# Designing a minibinder for barrier to autointegration factor 1

The target is barrier to autointegration factor 1 from Amphiprion.

Target sequence: MVPLSSVRMSPTKKQRNFVSELIGDKPVTALPGVRPDLGKKLQQKGYERADKLLGRFLVMRRDTEAFSDWLRRTSGAKPHLATSCINALQEYCDNNL

Starting minibinder: MKKRLKKSTRKKIIKRLKEIMSDDFPDIAEILEKMIEEEEKNNEDENEIVEELKRFLKIFDFLKKQRRKQ

Structure prediction before any mutation:
Amino acid sequence: MVPLSSVRMSPTKKQRNFVSELIGDKPVTALPGVRPDLGKKLQQKGYERADKLLGRFLVMRRDTEAFSDWLRRTSGAKPHLATSCINALQEYCDNNL
Amino acid sequence: MKKRLKKSTRKKIIKRLKEIMSDDFPDIAEILEKMIEEEEKNNEDENEIVEELKRFLKIFDFLKKQRRKQ
């Protein structure tokens, strides 16, 4: 039997680190769900740092679906990865903004 | 007409946001302008739009300061 917690280990630690620290000039790959290949695609669109992606998320907060659509179109992110990124961005906003 | 007065105030705040965002948030000012155009099209209260823009000023100023603290 595979524990469900072992399948979801990455959101726990990576999300905890992201939401508990100052964003600084962290790379976009510091976000949950943003692996190196996804990060490269975001960098090509001018979103190499997490603060830039957070800024876009903030101005698009009223349309969370549009942000998810944009993220998936721009980076090819699968829905569960886009969700992980959005959840971390939302928790960061709740903790710090 | 309230639209004329609101347009001037909104324009000043957007200009300030663009100054804060200039090098670090290249596409966000354009998205913000599109968002404001849509809110105006939906007849949202201009005071609410201005207050939302003031919140964005505080948020982006905060994000810019965090980068400098590194």

Every structure and every effect on binding described here is a computer prediction, not a measurement.

## D24W and R67W

Q: Binder D24 grazes target K52, while binder R67 forms a salt bridge with target D51 and lies against the like-charged R49. What if both become tryptophan?

A: Predicted affinity falls sharply, and the model cannot place the variant reliably. Losing the salt bridge or adding bulk could be responsible. The starting design remains the parent sequence, the best so far.

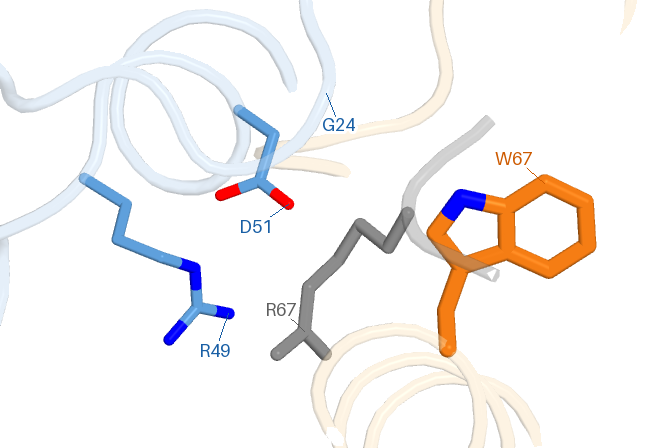
R67W near target R49 and D51, with the variant overlaid on the parent's pose (old side chain gray, new orange, target residues blue). The close-ups each come from a single predicted structure, whose polar contacts are dashed; only those that persist from model to model count as bonds in the text.

## E44K and Q66A

Q: Binder E44 has no lasting target contact. Binder Q66 rests on target L22 and hydrogen-bonds to the backbone of I23. How do lysine and alanine fare in their places?

A: Predicted affinity is about unchanged, so the parent sequence stays. A66 only brushes target I23 and G24, and K44 approaches the like-charged target R61. New salt bridges from binder E39 and E52 to R61 may offset these drawbacks.

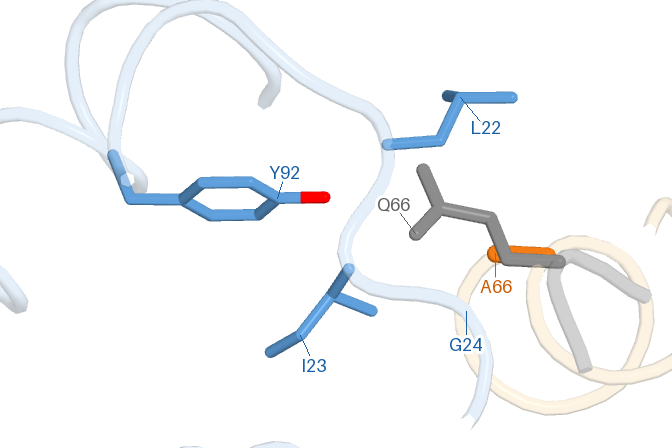
Q66A beside target L22, I23 and G24.

## I28L and I59A

Q: Binder I28, in helix 2, sits against target G55, R56 and V59. Binder I59, in helix 3, hardly reaches target L58 and L97. What do leucine and alanine change?

A: The modelled interface improves greatly, and both replacements enter the parent sequence. L28 lies on target G55 and R56, while A59, though smaller, now packs against L58 and L97. Binder M35, E39 and E52 engage target R61. Less bulk at 59 may let the helix settle closer, but neither replacement is tested alone.

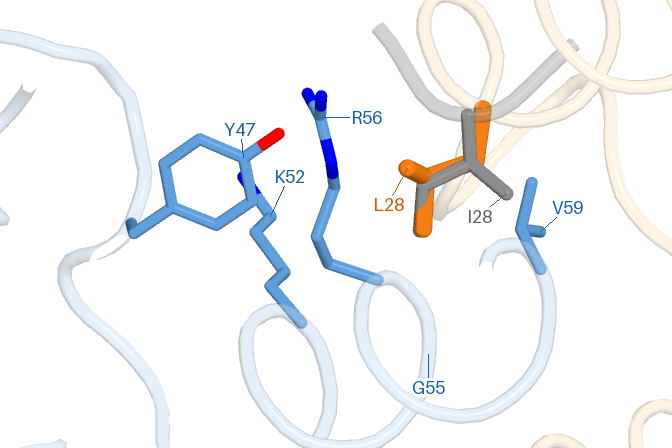
I28L among target G55, R56 and V59.

## R67E and K69Y

Q: Binder R67 pairs with target D51, and binder K69 skims target L22. What follows from glutamate at 67 and tyrosine at 69?

A: By the model, this variant is far less likely to bind, and no dependable pose emerges. Glutamate would face the negative D51, a plausible source of repulsion, though the tyrosine may also contribute.

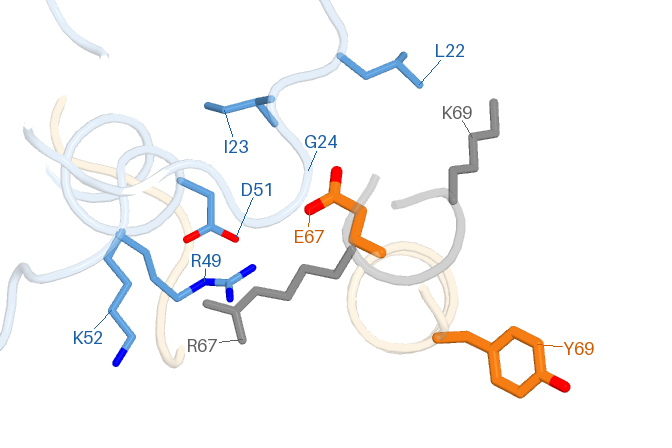
R67E and K69Y near target L22, R49 and D51, with the variant overlaid on the parent's pose.

## M35Q

Q: Binder M35, in helix 2, leans on target R61. How does glutamine compare?

A: It is expected to help, and joins the parent sequence. Q35 hydrogen-bonds to target R61, and binder F56 now packs against that arginine too. An amide oxygen is a good partner for arginine and may hold it where the ring can reach it.

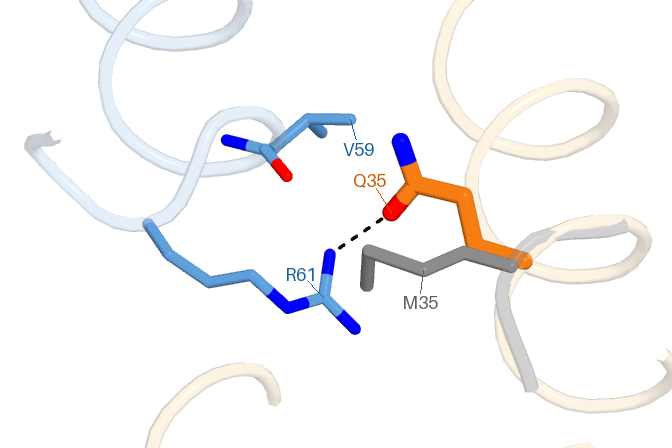
M35Q beside target V59 and R61.

## L28M

Q: Binder L28 covers target G55, R56 and V59. What happens with the longer, more flexible methionine?

A: The modelled interface deteriorates badly. M28 keeps those neighbors and reaches target Y47, but binder Q35 and F56 lose their hold on target R61. The longer side chain may shift the binder, so that a local gain costs contacts elsewhere.

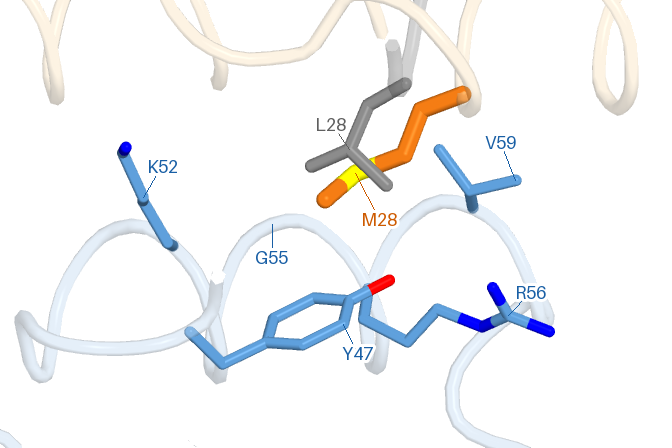
L28M among target Y47, G55, R56 and V59.

## L28W

Q: And what if binder L28, on the same target patch, becomes tryptophan?

A: Predicted affinity drops steeply. W28 packs only on target V59, binder Q35 loses its bond to R61, and binder F56 leaves both V59 and R61. The large ring probably cannot fit the shallow space over target G55.

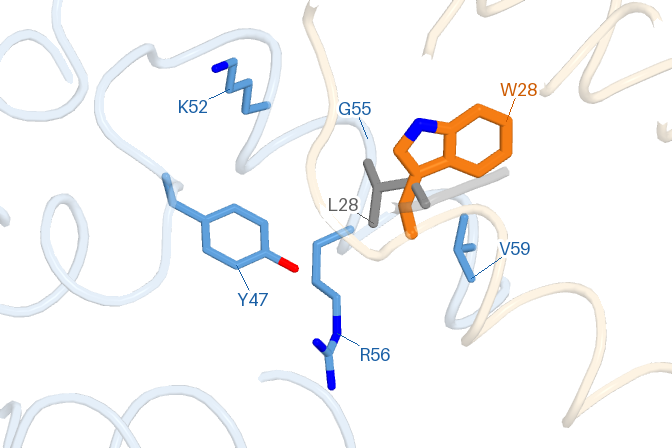
L28W near target G55, R56 and V59.

## I31E, Q35W and A59I

Q: Binder I31 grazes target R56 and V59, Q35 bonds to target R61, and A59 touches target L97. What comes of glutamate, tryptophan and isoleucine, respectively?

A: The combination is expected to hurt a great deal. E31 gains a salt bridge to target R56 and I59 reaches L58, but W35 merely rests on R61. Binder F56 loses R61 and F60 loses L58. The missing hydrogen bond and the added bulk are both suspects.

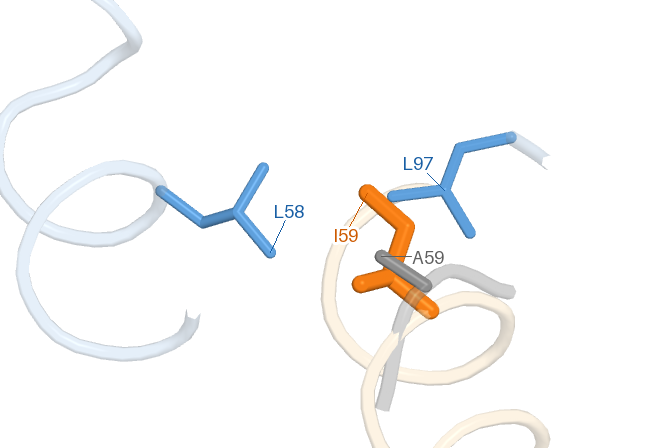
A59I against target L58 and L97.

## L32D and F60R

Q: Binder L32 lightly touches target V59 and R61, while binder F60 spreads over target G55, L58 and V59. How do aspartate and arginine do here?

A: The variant is much less likely to bind, by the model, which settles on no clear pose. A charge at 60 would face a nonpolar surface, and aspartate at 32 could unsettle the binder's own fold.

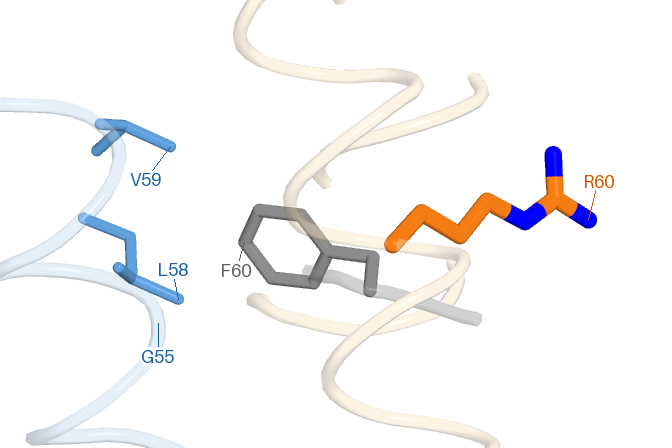
F60R near target G55, L58 and V59, with the variant overlaid on the parent's pose.

## E52H and A59T

Q: Binder E52 forms a salt bridge with target R61, and binder A59 meets target L97. What do histidine and threonine bring?

A: Predicted affinity falls a long way. H52 hydrogen-bonds to target R61 and T59 still meets L97, but binder Q35 and F56 let go of R61. Removing the negative charge may loosen this cluster, or the branched threonine may crowd the interface.

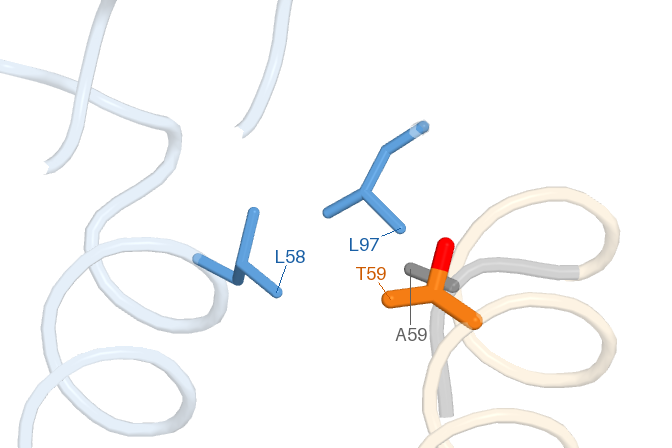
A59T beside target L58 and L97.

## K6L, E44K and K69A

Q: Binder K6, in helix 1, and E44, in a loop, make no persistent target contact. Binder K69 lies on target L22. What if they become leucine, lysine and alanine?

A: The modelled interface improves, and the parent sequence takes all three. L6 and K44 stay clear of the target, and A69 still lies on L22. The contacts do not explain the gain.

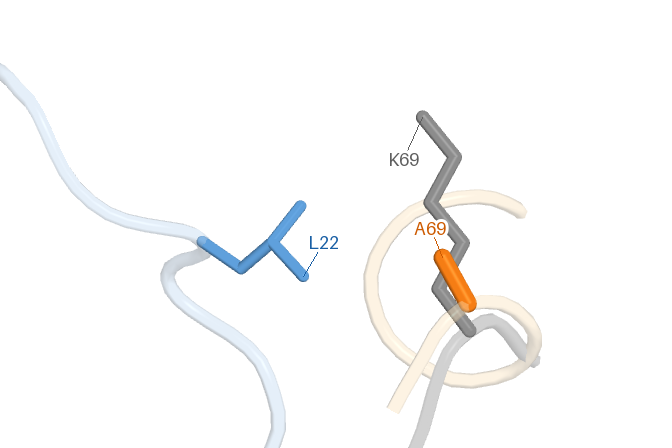
K69A next to target L22.

## F60P

Q: Binder F60 covers target G55, L58 and V59 from within helix 3. What does proline do there?

A: It is expected to hurt severely, and the binder's placement becomes uncertain. Proline removes the broad nonpolar ring and lacks the backbone NH a helix relies on, so both packing and fold probably suffer.

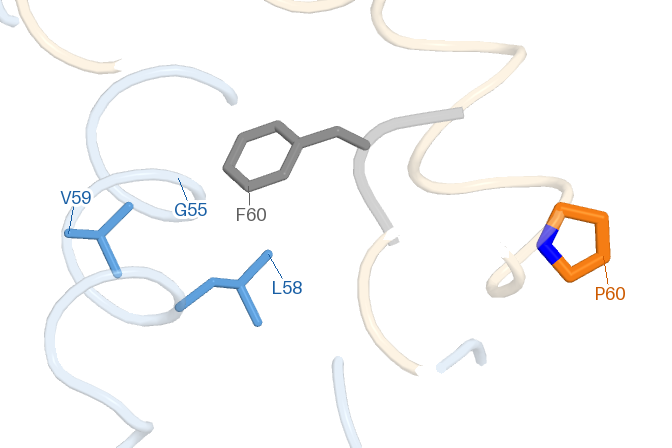
F60P near target G55, L58 and V59, with the variant overlaid on the parent's pose.

## L28I and F62I

Q: Binder L28 contacts target G55 and R56, and binder F62 contacts target Y92, N96 and L97. What if both become isoleucine?

A: The modelled interface deteriorates markedly. I28 shifts to target K52, G55 and V59, while I62 retains only L97. Binder F56 loses L58, and A59 loses L97. The shorter reach at 62 is a likely cost, though the change at 28 may add to it.

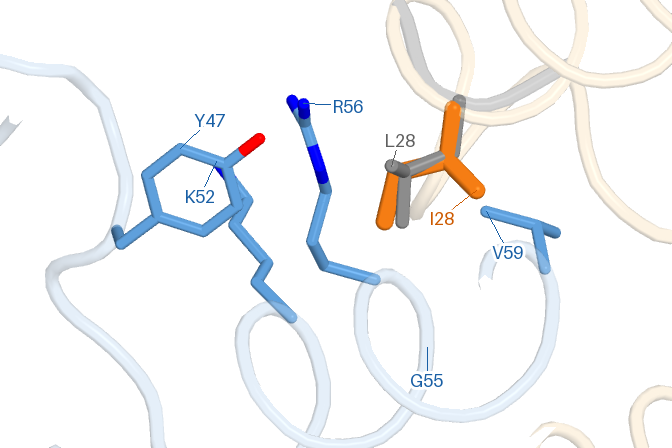
L28I among target K52, G55, R56 and V59.

## F25N, I31A and A59M

Q: Binder F25, in a loop, rests on target D51 and K52. Binder I31 skims target R56 and V59, and A59 touches target L97. How do asparagine, alanine and methionine compare?

A: Predicted affinity is much lower. N25 moves to target Y47 and G46, bonding to the latter's backbone, and binder D27 engages Y47 and R56. A31 packs on R56 and M59 on L58 and L97, yet binder Q35 loses its bond to R61 and F62 leaves Y92. The binder seems to shift into a poorer fit, with no single replacement clearly responsible.

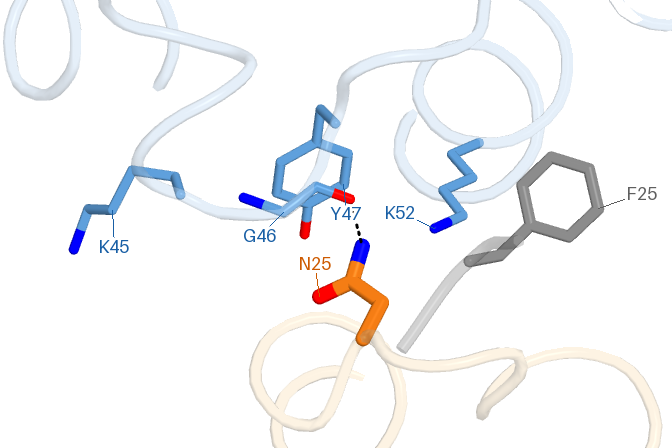
F25N near target G46, Y47 and K52, with the parent overlaid on the new pose.

## F62L

Q: Binder F62 spans target Y92, N96 and L97. What does leucine do as the sole replacement?

A: The variant is less likely to bind, by the model. L62 keeps target L97 but misses Y92 and N96, despite being nonpolar too. This patch seems to need the breadth of the aromatic ring.

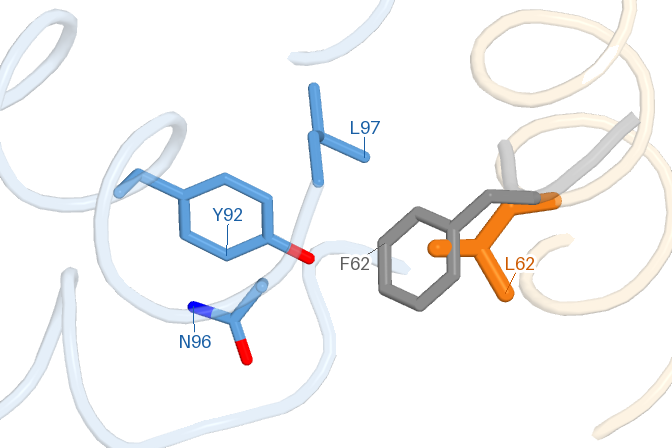
F62L beside target Y92, N96 and L97.

## L63F

Q: Binder L63, in helix 3, sits against target L54. What about phenylalanine?

A: Predicted affinity falls heavily. F63 adds target L58 and L97, but binder F60 loses L58 and binder R67 no longer lies along R49. The ring probably takes up room its neighbors need.

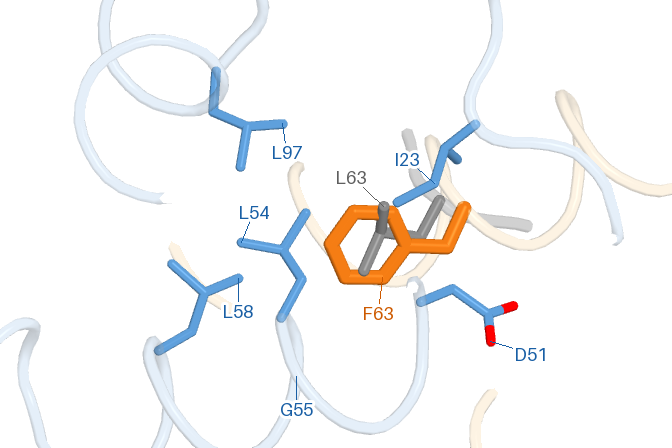
L63F among target L54, L58 and L97.

## F56E, Q66L and R67A

Q: Binder F56 covers target L58, V59 and R61. Binder Q66 rests on target I23 and bonds to Y92, and R67 pairs with target D51. What follows from glutamate, leucine and alanine?

A: Together they are expected to hurt substantially. E56 forms a salt bridge with target R61 but abandons L58 and V59. L66 only brushes the target, and A67 has no lasting contact. The new charge pair apparently cannot repay the lost packing and polar bonds.

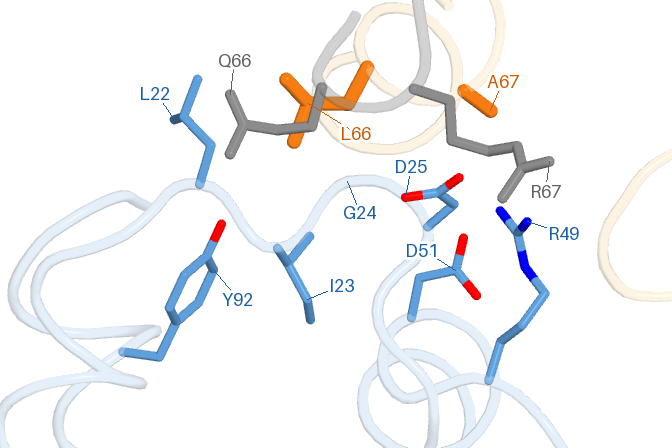
Q66L and R67A near target I23, R49, D51 and Y92.

## L63I

Q: Binder L63 packs against target L54. How does its isomer, isoleucine, fare?

A: The modelled interface deteriorates. I63 still meets target L54, but binder Q66 loses its bond to Y92 and R67 its packing on R49. Branching next to the backbone may nudge the end of helix 3, suggesting that shape matters here as well as size.

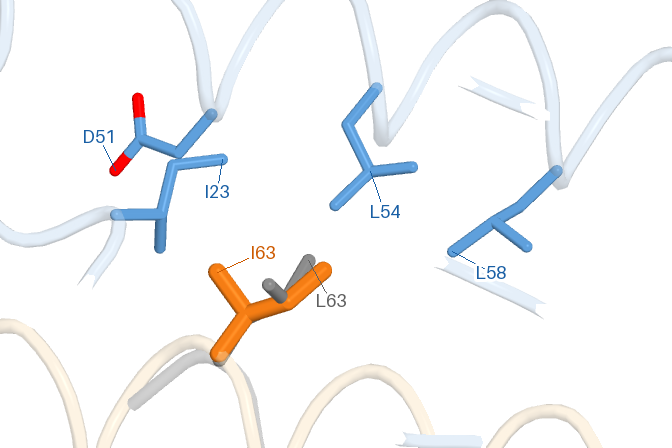
L63I near target I23, L54 and L58.

## F56Y and F62S

Q: Binder F56 lies on target L58, V59 and R61, and binder F62 on target Y92, N96 and L97. What do tyrosine and serine change?

A: By the model, binding becomes far less likely. Y56 rests on target V59 and bonds to its backbone but leaves L58 and R61, while S62 scarcely reaches N96 and L97. Lost nonpolar packing at either position, or both, is the likely cause.

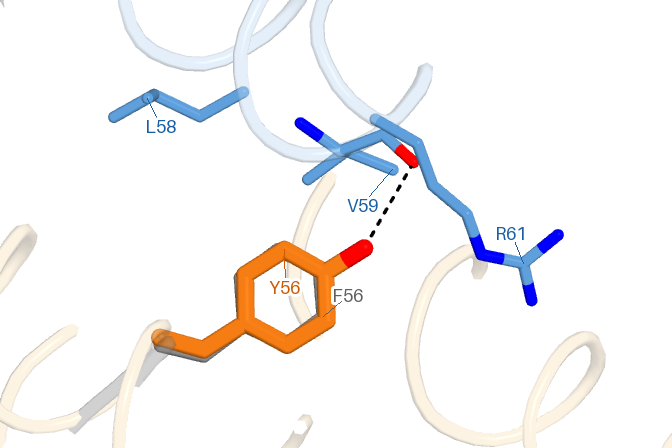
F56Y beside target L58, V59 and R61.

## What the target wants from a binder

The best design carries K6L, I28L, M35Q, E44K, I59A and K69A. It has a confidently modelled interface and is predicted to bind far better than the start.

Final sequence: MKKRLLKSTRKKIIKRLKEIMSDDFPDLAEILEKQIEEEEKNNKDENEIVEELKRFLKAFDFLKKQRRAQ

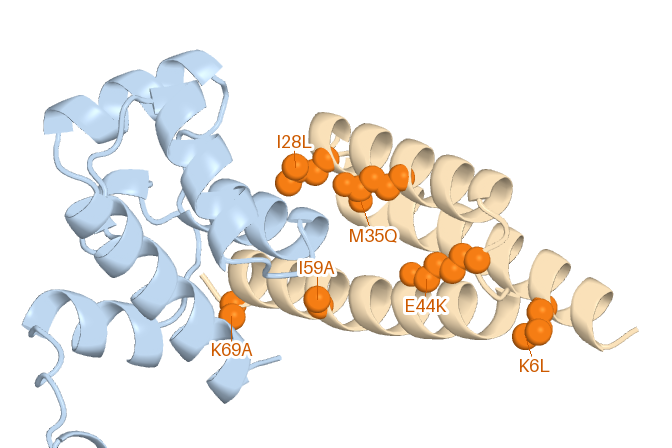
The final complex, with the target pale blue, the binder pale orange and the side chains that differ from the start as orange spheres.

The predictions favor closely fitted nonpolar side chains over target L54, G55, L58 and V59: binder L28, F56, F60 and L63. They also favor phenylalanine at 62, spanning target Y92, N96 and L97. A small residue at 59 appears to suit target L97, though that position only ever changes alongside others.

Around this core, target R61 takes a hydrogen bond from binder Q35 and salt bridges from E39 and E52. Binder R67 pairs with target D51 and F25 rests on D51 and K52, and both seem worth keeping, on evidence from combined replacements.

The predictions argue against larger residues at 28 or 63, isoleucine at 63, a smaller residue at 62 and proline at 60, and probably against charges facing the nonpolar patch. An added contact counts for little when it disturbs those already in place.